Engineer: What surface does this minibinder cover on the FAD-binding FR-type domain of Salmonella typhi flavohemoprotein?

The target sequence is EGTRPFRIVAKTPRSALITSFEFEPVDGGTVAEYRPGQYLGVWLKPEGFAHQEIRQYSLTRKPDGKGYRIAVKREDGGQVSNWLHHHANVGDVVHLAAPAGDFFMN

The starting binder is SEEAAKAFRRRLAELLKALAGVSEEAKKKFKEYGLDDFVAKLLDDDDFDDDDMEEVKVQAIFFMNDVAKELGIPPFPDNMTFADMEAAYAKLQ

Folding the sequences together gives this model.
Amino acid sequence: EGTRPFRIVAKTPRSALITSFEFEPVDGGTVAEYRPGQYLGVWLKPEGFAHQEIRQYSLTRKPDGKGYRIAVKREDGGQVSNWLHHHANVGDVVHLAAPAGDFFMN
Amino acid sequence: SEEAAKAFRRRLAELLKALAGVSEEAKKKFKEYGLDDFVAKLLDDDDFDDDDMEEVKVQAIFFMNDVAKELGIPPFPDNMTFADMEAAYAKLQ
Repeated sequence: EGTRPFRIVAKTPRSALITSFEFEPVDGGTVAEYRPGQYLGVWLKPEGFAHQEIRQYSLTRKPDGKGYRIAVKREDGGQVSNWLHHHANVGDVVHLAAPAGDFFMN
Repeated sequence: SEEAAKAFRRRLAELLKALAGVSEEAKKKFKEYGLDDFVAKLLDDDDFDDDDMEEVKVQAIFFMNDVAKELGIPPFPDNMTFADMEAAYAKLQ
């Protein structure tokens, strides 16, 4: 359901708490449009995780049709945000849902 | 207009600096969000583009909500306009 593989094409530390991630689709196709205030659903199961995890992160760039940029705040005790900050690398593949912000079932 | 955009940038920088002064925790969060660097860029750098402004707005709202939590004030919406952020700032003083 509703997810598509994307490659991390940039990982940019902004500060102690914030790292930006840029994604482009593995299939080379275009990406859905979105509005300010929407979130990107990130689906991942890194090695060592018991289960697949899903998180929502704020989109930080205007739509360009090519990819997405999100800001990830590192949360104390946050399993996914800490993995993204400390272990995710350019070239890694994650699964992204289409941008959302208005649905309970997201 | 370009003049309106410059006025907005300067006002945002003033708001964030003021909120950093609310407490030692706010000052720490201001730095941890990298807002000290963004404020410096907002005041001095004419190359600050619209994508950078969207990122700063998101990070500024994260910071404002951490300050609100410290003060026991309910969190503000992630999609606030600048006018909304002015009103939110007034509640945090």

Analyst: It covers strands and loops where the target's basic Arg14, Arg61, Lys62, Arg69 and Lys73 accompany nonpolar Leu17 and Ile18. The binder meets them mainly with helices 2 and 4. All structures and binding outcomes here are computed predictions, not measurements.

Engineer: What do the binder mutations p.Leu71Lys in helix 4 and p.Asp84Glu in helix 5 do?

Analyst: Neither original residue touches the target consistently. The pair is predicted to be neutral, and the starting design remains the current lead. Glu84 reaches target Phe104, to no evident advantage.

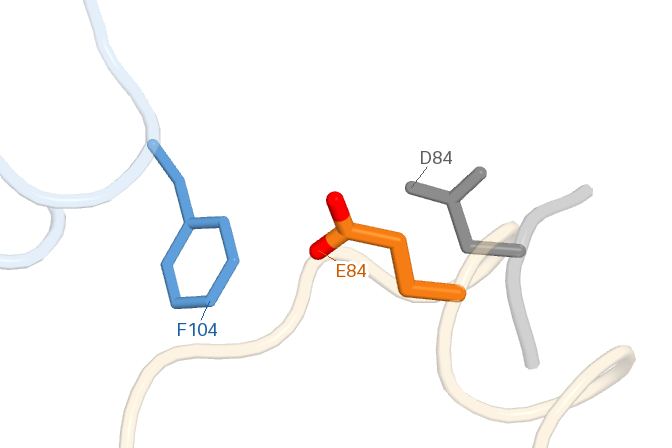
The p.Asp84Glu site and target Phe104, with the old side chain gray, the new one orange and the target blue. In every panel, a dashed line is a polar contact in that particular model; the text goes by what most predictions agree on, which may be fewer bonds.

Engineer: How about p.Tyr33His, p.Asp51Val and p.Asp78Thr?

Analyst: Binder Tyr33, in helix 2, lies against target Leu17, Ile18 and Lys73, hydrogen-bonding to the lysine. Asp51, in helix 4, touches target Arg61 and hydrogen-bonds to Lys62 and Arg69, while loop residue Asp78 bonds to target Tyr39. Predicted affinity decreases. No reliable binding arrangement emerges, and any of the mutations could be responsible.

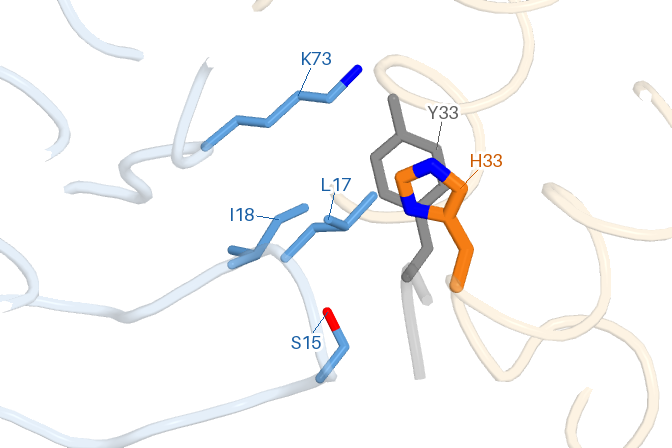
Binder p.Tyr33His beside target Leu17, Ile18 and Lys73.

Engineer: And p.Lys29Pro, p.Glu32Val and p.Glu55Asp?

Analyst: In helix 2, Lys29 grazes target Leu17, and Glu32 rests on it, making backbone hydrogen bonds to target Ser15 and Leu17. Glu55, in helix 4, touches target Arg14 and Thr60 and bonds to Ser20. This variant is predicted to bind more weakly, and its placement is uncertain. Proline may disturb the helix, or aspartate may be too short.

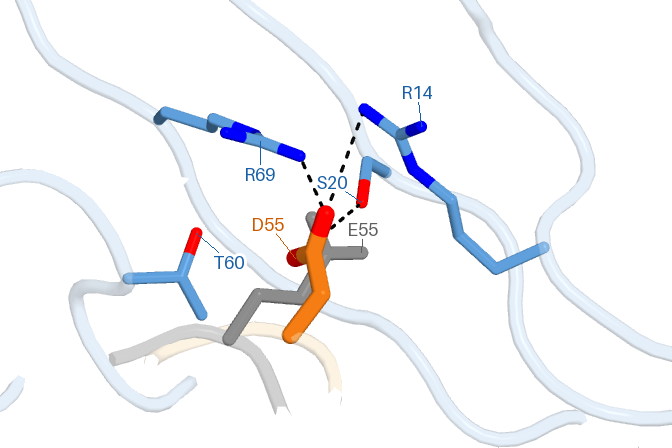
Binder p.Glu55Asp among target Arg14, Ser20, Thr60 and Arg69.

Engineer: What happens with p.Asp51Asn, p.Glu55Arg and p.Gln59Leu?

Analyst: Along helix 4, Asp51 meets target Arg61, Lys62 and Arg69, Glu55 meets target Arg14, Ser20 and Thr60, and Gln59 meets target Ile18. The combination is predicted to be deleterious. No dependable complex is modelled, but arginine at 55 could be repelled by the basic surface.

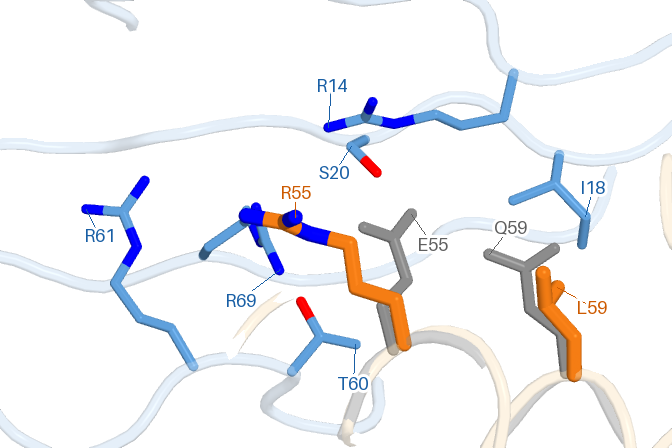
Binder p.Glu55Arg and p.Gln59Leu, overlaid on the earlier pose, near target Arg14, Ile18 and Arg69.

Engineer: What about p.Glu32Gln with p.Asp66Ala?

Analyst: Glu32 holds the target loop at Ser15 and Leu17, and Asp66 in helix 4 forms a salt bridge with target Lys73. The pair is predicted to impair binding, leaving the docking unclear. Losing that bridge is a plausible cause, though neither mutation is tested alone.

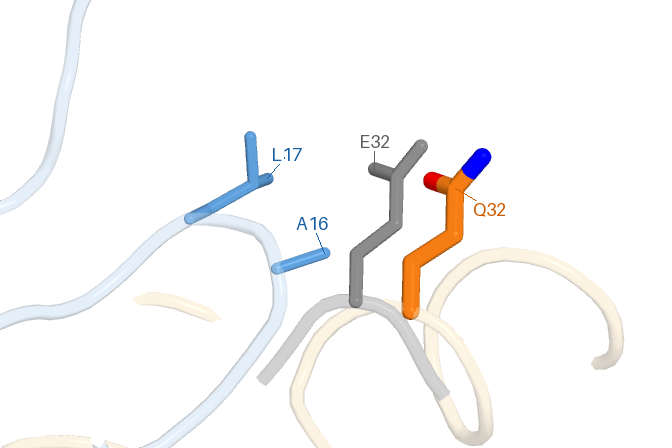
Binder p.Glu32Gln beside target Ala16 and Leu17.

Engineer: And p.Tyr33Leu with p.Val58Asn?

Analyst: Tyr33 covers target Leu17, Ile18 and Lys73, while Val58 in helix 4 sits against target Ser58 and Thr60. Predicted affinity falls, and the binder has no settled position. Leucine lacks tyrosine's ring and hydroxyl, and asparagine makes a nonpolar contact polar; either might matter.

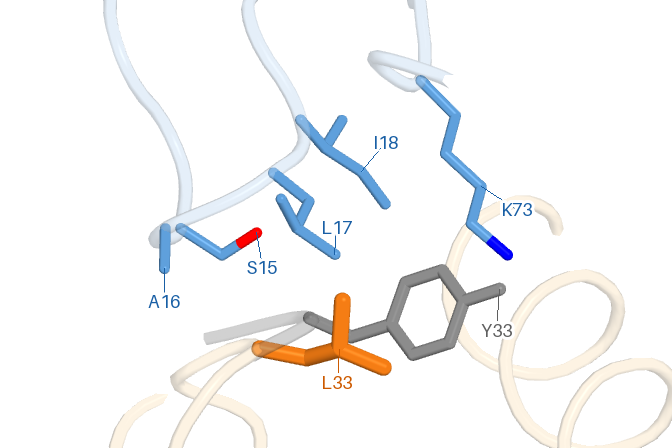
Binder p.Tyr33Leu with target Leu17, Ile18 and Lys73.

Engineer: How does p.Asp51Asn fare with p.Phe62Met?

Analyst: Asp51 engages target Arg61, Lys62 and Arg69, whereas Phe62, also in helix 4, has no consistent partner. This variant is predicted to bind more tightly and becomes the current lead. Asn51 keeps the same contacts, whose hydrogen bonds involve backbone atoms and need no negative charge. Met62 lightly brushes target Ile18, Ala71 and Lys73, so its flexible chain may fit better, but the credit cannot be divided.

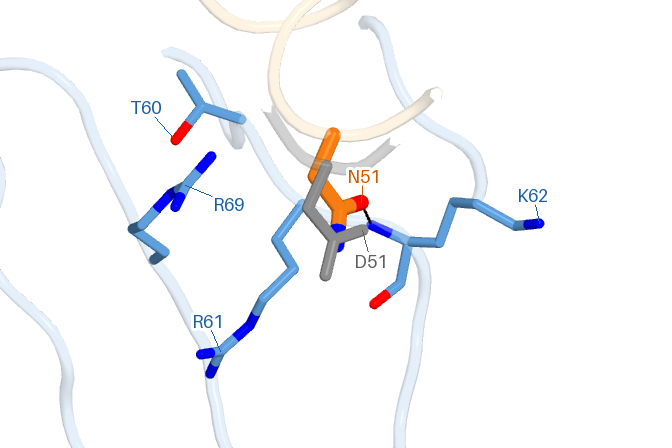
Binder p.Asp51Asn among target Arg61, Lys62 and Arg69.

Engineer: What does p.Glu32Phe do to that design?

Analyst: Glu32 leans on target Leu17, its backbone now bonding to Ser15, Ala16 and Leu17. The mutation is predicted to be strongly deleterious, with no trustworthy placement. A bulky ring may obstruct the close approach of the backbones.

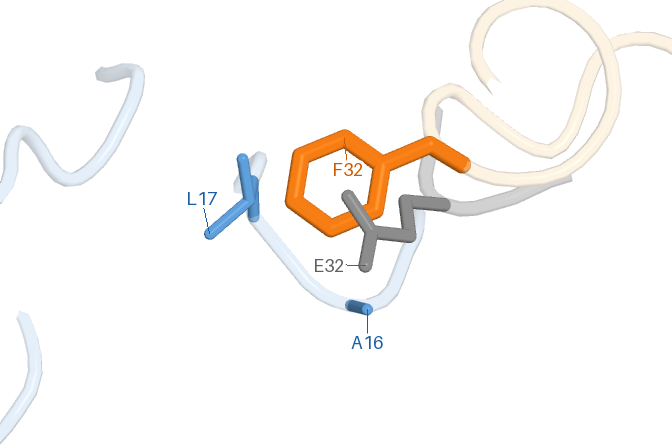
Binder p.Glu32Phe next to target Ala16 and Leu17.

Engineer: And p.Glu55Val with p.Lys57Gln?

Analyst: In the current lead, Glu55 bonds to target Ser20 and forms a salt bridge with Arg69; its helix neighbour Lys57 skims target Phe104. Predicted affinity decreases sharply. The geometry is unresolved, but valine cannot make either of the glutamate's polar interactions, which may contribute.

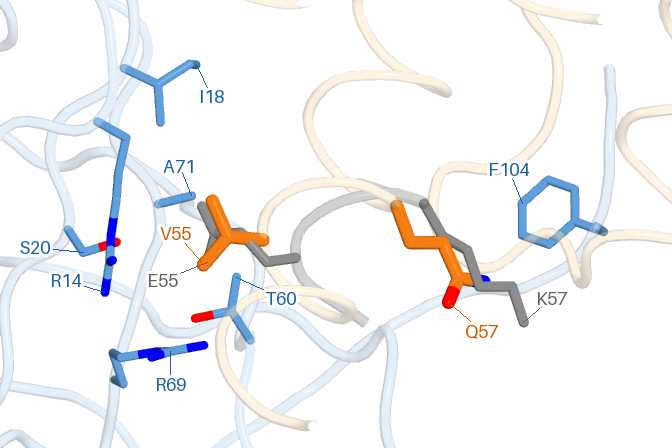
Binder p.Glu55Val and p.Lys57Gln with target Ser20, Arg69 and Phe104.

Engineer: What about p.Lys57Arg alone?

Analyst: Lys57 has just that faint contact with target Phe104. Arginine is predicted to be beneficial and is carried forward. It grazes target Pro36 and Gly37, while binder Glu32 gains contact with target Ala16. Longer reach may help, though such small changes do not clearly explain the gain.

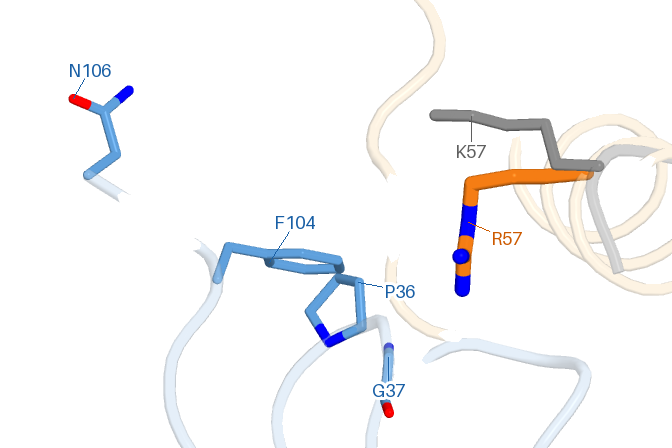
Binder p.Lys57Arg near target Pro36, Gly37 and Phe104.

Engineer: How do p.Lys29Gln, p.Met62Arg and p.Asn79Ser behave together?

Analyst: Lys29 brushes target Leu17, Met62 now rests on target Ile18 and Lys73, and loop residue Asn79 meets target Gly37 and Phe104. The variant is predicted to bind much more weakly. Hydrogen bonds appear from Gln29 to target Lys73, and from Arg62 and Ser79 to the target backbone at Ala71 and Phe104, respectively. However, binder Glu32 loses its backbone bonds to target Ala16 and Leu17. The new bonds may not repay that loss, or the cost of a positive charge near target Lys73.

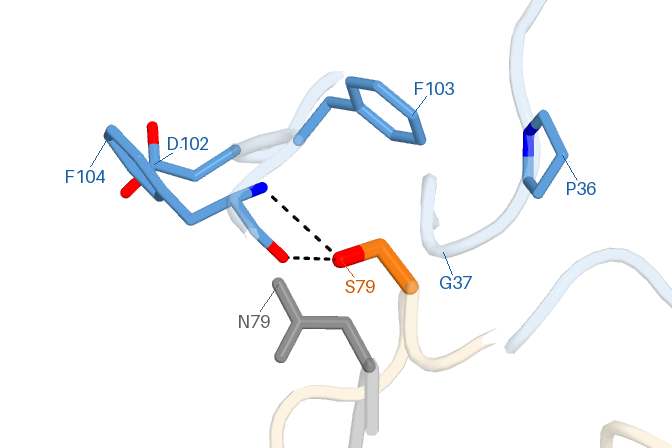
Binder p.Asn79Ser beside target Gly37, Phe103 and Phe104.

Engineer: And p.Leu12Val, p.Glu32Ala and p.Asp78Ala?

Analyst: Leu12 in helix 1 and Asp78 lack stable target contacts in the current lead, while Glu32 lies along target Ser15, Ala16 and Leu17. Predicted affinity increases greatly, making this the current lead. Ala32 keeps backbone bonds to target Ser15 and Leu17, Ala78 settles against target Gly37, and Val12 has no steady partner. Binder Glu55 gains a backbone bond to target Thr60, although some contacts go, including binder Val58's with target Ser58. Small side chains may allow closer seating, but no mutation is isolated.

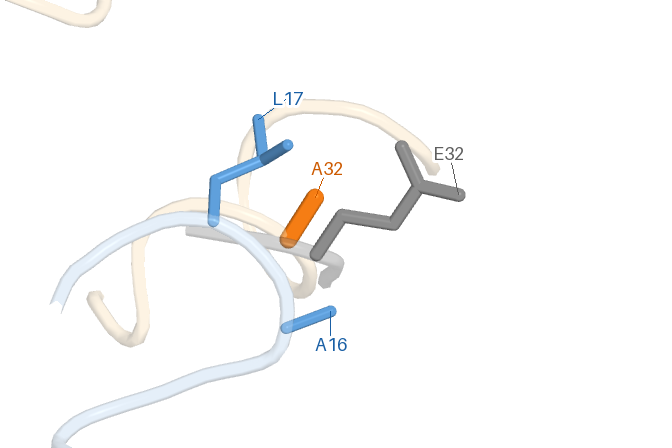
Binder p.Glu32Ala beside target Ala16 and Leu17.

Engineer: What follows from p.Arg57Phe?

Analyst: Arg57 only skims target Pro36 and Gly37. Replacing it is predicted to impair binding severely. Phe57 finds no lasting contact. The contacts hardly explain so large an effect; a long, charged side chain may suit this position better than a hydrophobic ring.

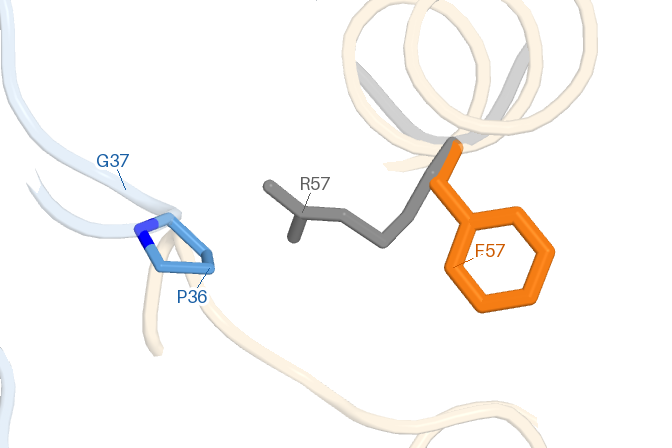
Binder p.Arg57Phe near target Pro36 and Gly37.

Engineer: What about p.Tyr33Leu with p.Asn79Ala?

Analyst: Tyr33 still engages target Leu17, Ile18 and Lys73, and Asn79 lies against target Phe103 and Phe104. The pair is predicted to be highly deleterious, with no convincing docking. Both variants carrying Leu33 lose ground, which suggests the tyrosine matters without proving it.

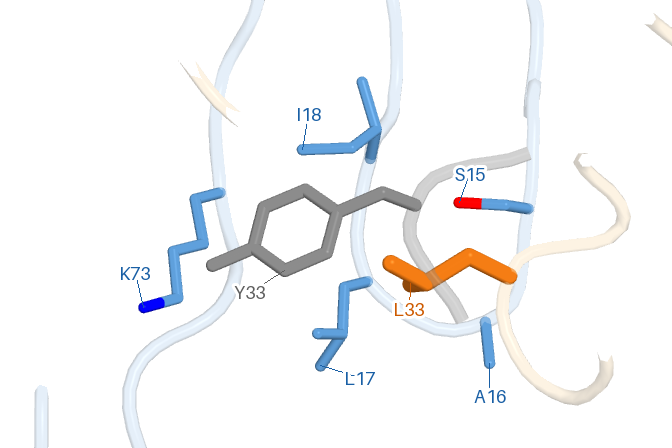
Binder p.Tyr33Leu, overlaid on the earlier pose, with target Leu17, Ile18 and Lys73.

Engineer: And p.Glu54Tyr with p.Glu55Lys?

Analyst: Glu54, in helix 4, touches target Thr60 and Arg61. Glu55 forms salt bridges with target Arg14 and Arg69 and a backbone bond with Thr60. Predicted affinity drops steeply, and the binder cannot be placed reliably. Reversing the charge beside those arginines probably contributes.

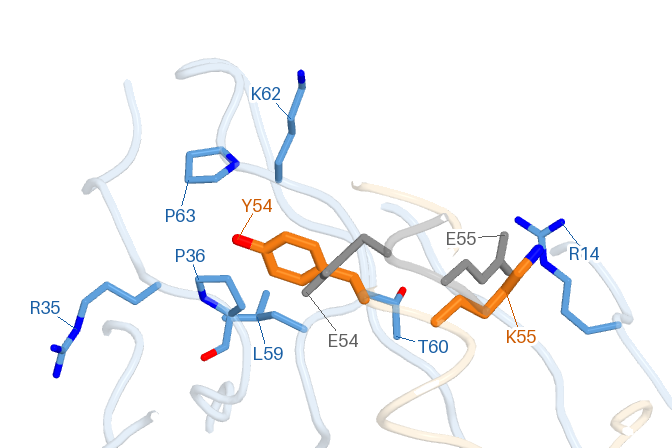
Binder p.Glu54Tyr and p.Glu55Lys near target Arg14, Thr60 and Lys62.

Engineer: How about p.Tyr33Ala, p.Glu54Tyr and p.Pro77Gln?

Analyst: Tyr33 contacts target Leu17, Ile18 and Lys73, Glu54 contacts target Thr60 and Arg61, and loop residue Pro77 has no regular partner. This variant is predicted to bind far more weakly, in no well-defined orientation. Removing the ring at 33, crowding position 54 or loosening the loop could each be involved.

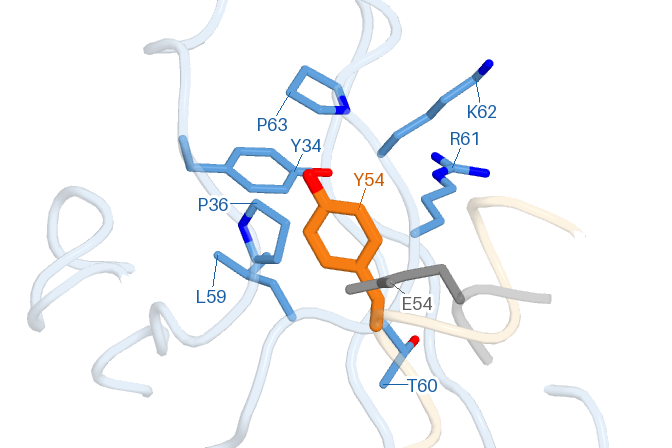
Binder p.Glu54Tyr among target Thr60, Arg61 and Lys62.

Engineer: What do p.Asp50Phe and p.Ala78Ser do?

Analyst: Asp50 in helix 4 makes a salt bridge with target Lys62, and Ala78 touches target Gly37. Together they are predicted to impair binding when mutated. Ser78 adds a hydrogen bond to the backbone of target Gly37, but Phe50 holds nothing steadily, and binder Met62 leaves target Ile18. These losses may outweigh the added bond.

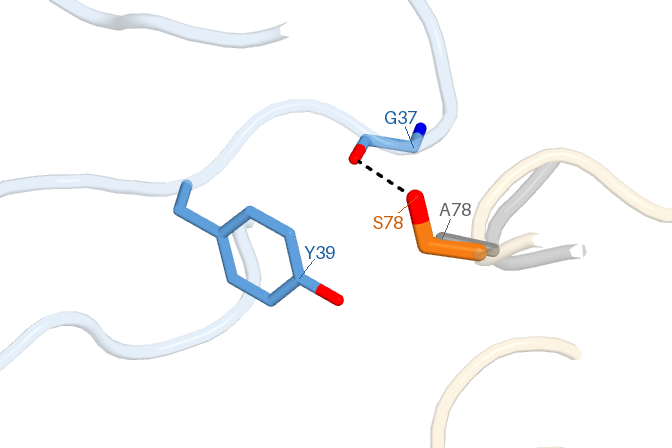
Binder p.Ala78Ser with target Gly37 and Tyr39.

Engineer: And p.Asp44Phe?

Analyst: Asp44, in helix 3, makes no persistent target contact. The mutation is predicted to be neutral and is not kept. Phe44 makes none either, presumably because it lies outside the interface.

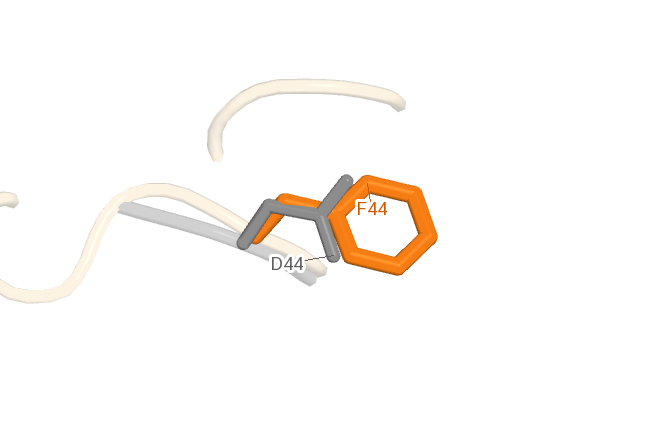
Binder p.Asp44Phe, with no target residue close enough to draw.

Engineer: Which design comes out best overall?

Analyst: The one carrying p.Leu12Val, p.Glu32Ala, p.Asp51Asn, p.Lys57Arg, p.Phe62Met and p.Asp78Ala. It is predicted to bind far more tightly than the starting design, with a confidently modelled interface.

Its sequence is SEEAAKAFRRRVAELLKALAGVSEEAKKKFKAYGLDDFVAKLLDDDDFDDNDMEEVRVQAIMFMNDVAKELGIPPFPANMTFADMEAAYAKLQ

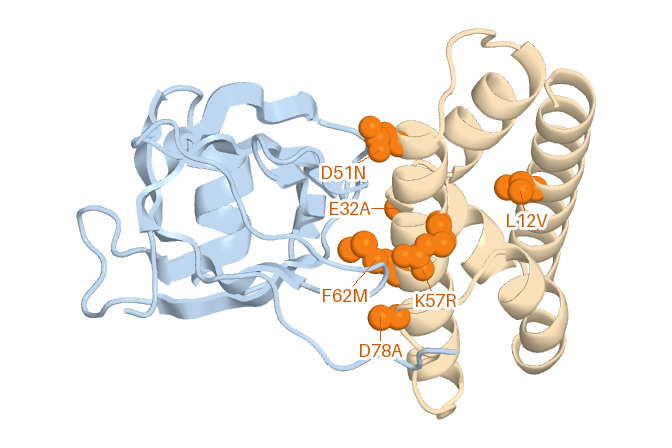
The final complex, with the target pale blue, the binder pale orange and side chains that differ from the start as orange spheres.

Engineer: So what does this target want from a binder?

Analyst: The predictions favor acidic side chains along helix 4 facing the target's basic ones: Asp50 with target Lys62, Glu55 with target Arg14 and Arg69, and Asp66 with target Lys73. Neutral asparagine serves at binder position 51. Binder Glu54 and Val58 cover target Thr60, while Gln59 and flexible Met62 cover target Ile18. At 57, arginine is favored over both lysine and phenylalanine.

In helix 2, they favor a small residue at 32, whose backbone bonds to the target loop, and tyrosine at 33, offering a ring to target Leu17 and Ile18 and a hydrogen bond to Lys73. In the binder's loop, small Ala78 meets target Gly37, and Asn79 meets target Phe103 and Phe104.

They disfavor phenylalanine at 32 or 57. Less certainly, because those mutations come in combinations, they disfavor replacing binder Tyr33 or Glu55, removing the salt bridges, or putting arginine at 62. Extra hydrogen bonds bring no predicted benefit in the variants that give up established contacts along the way.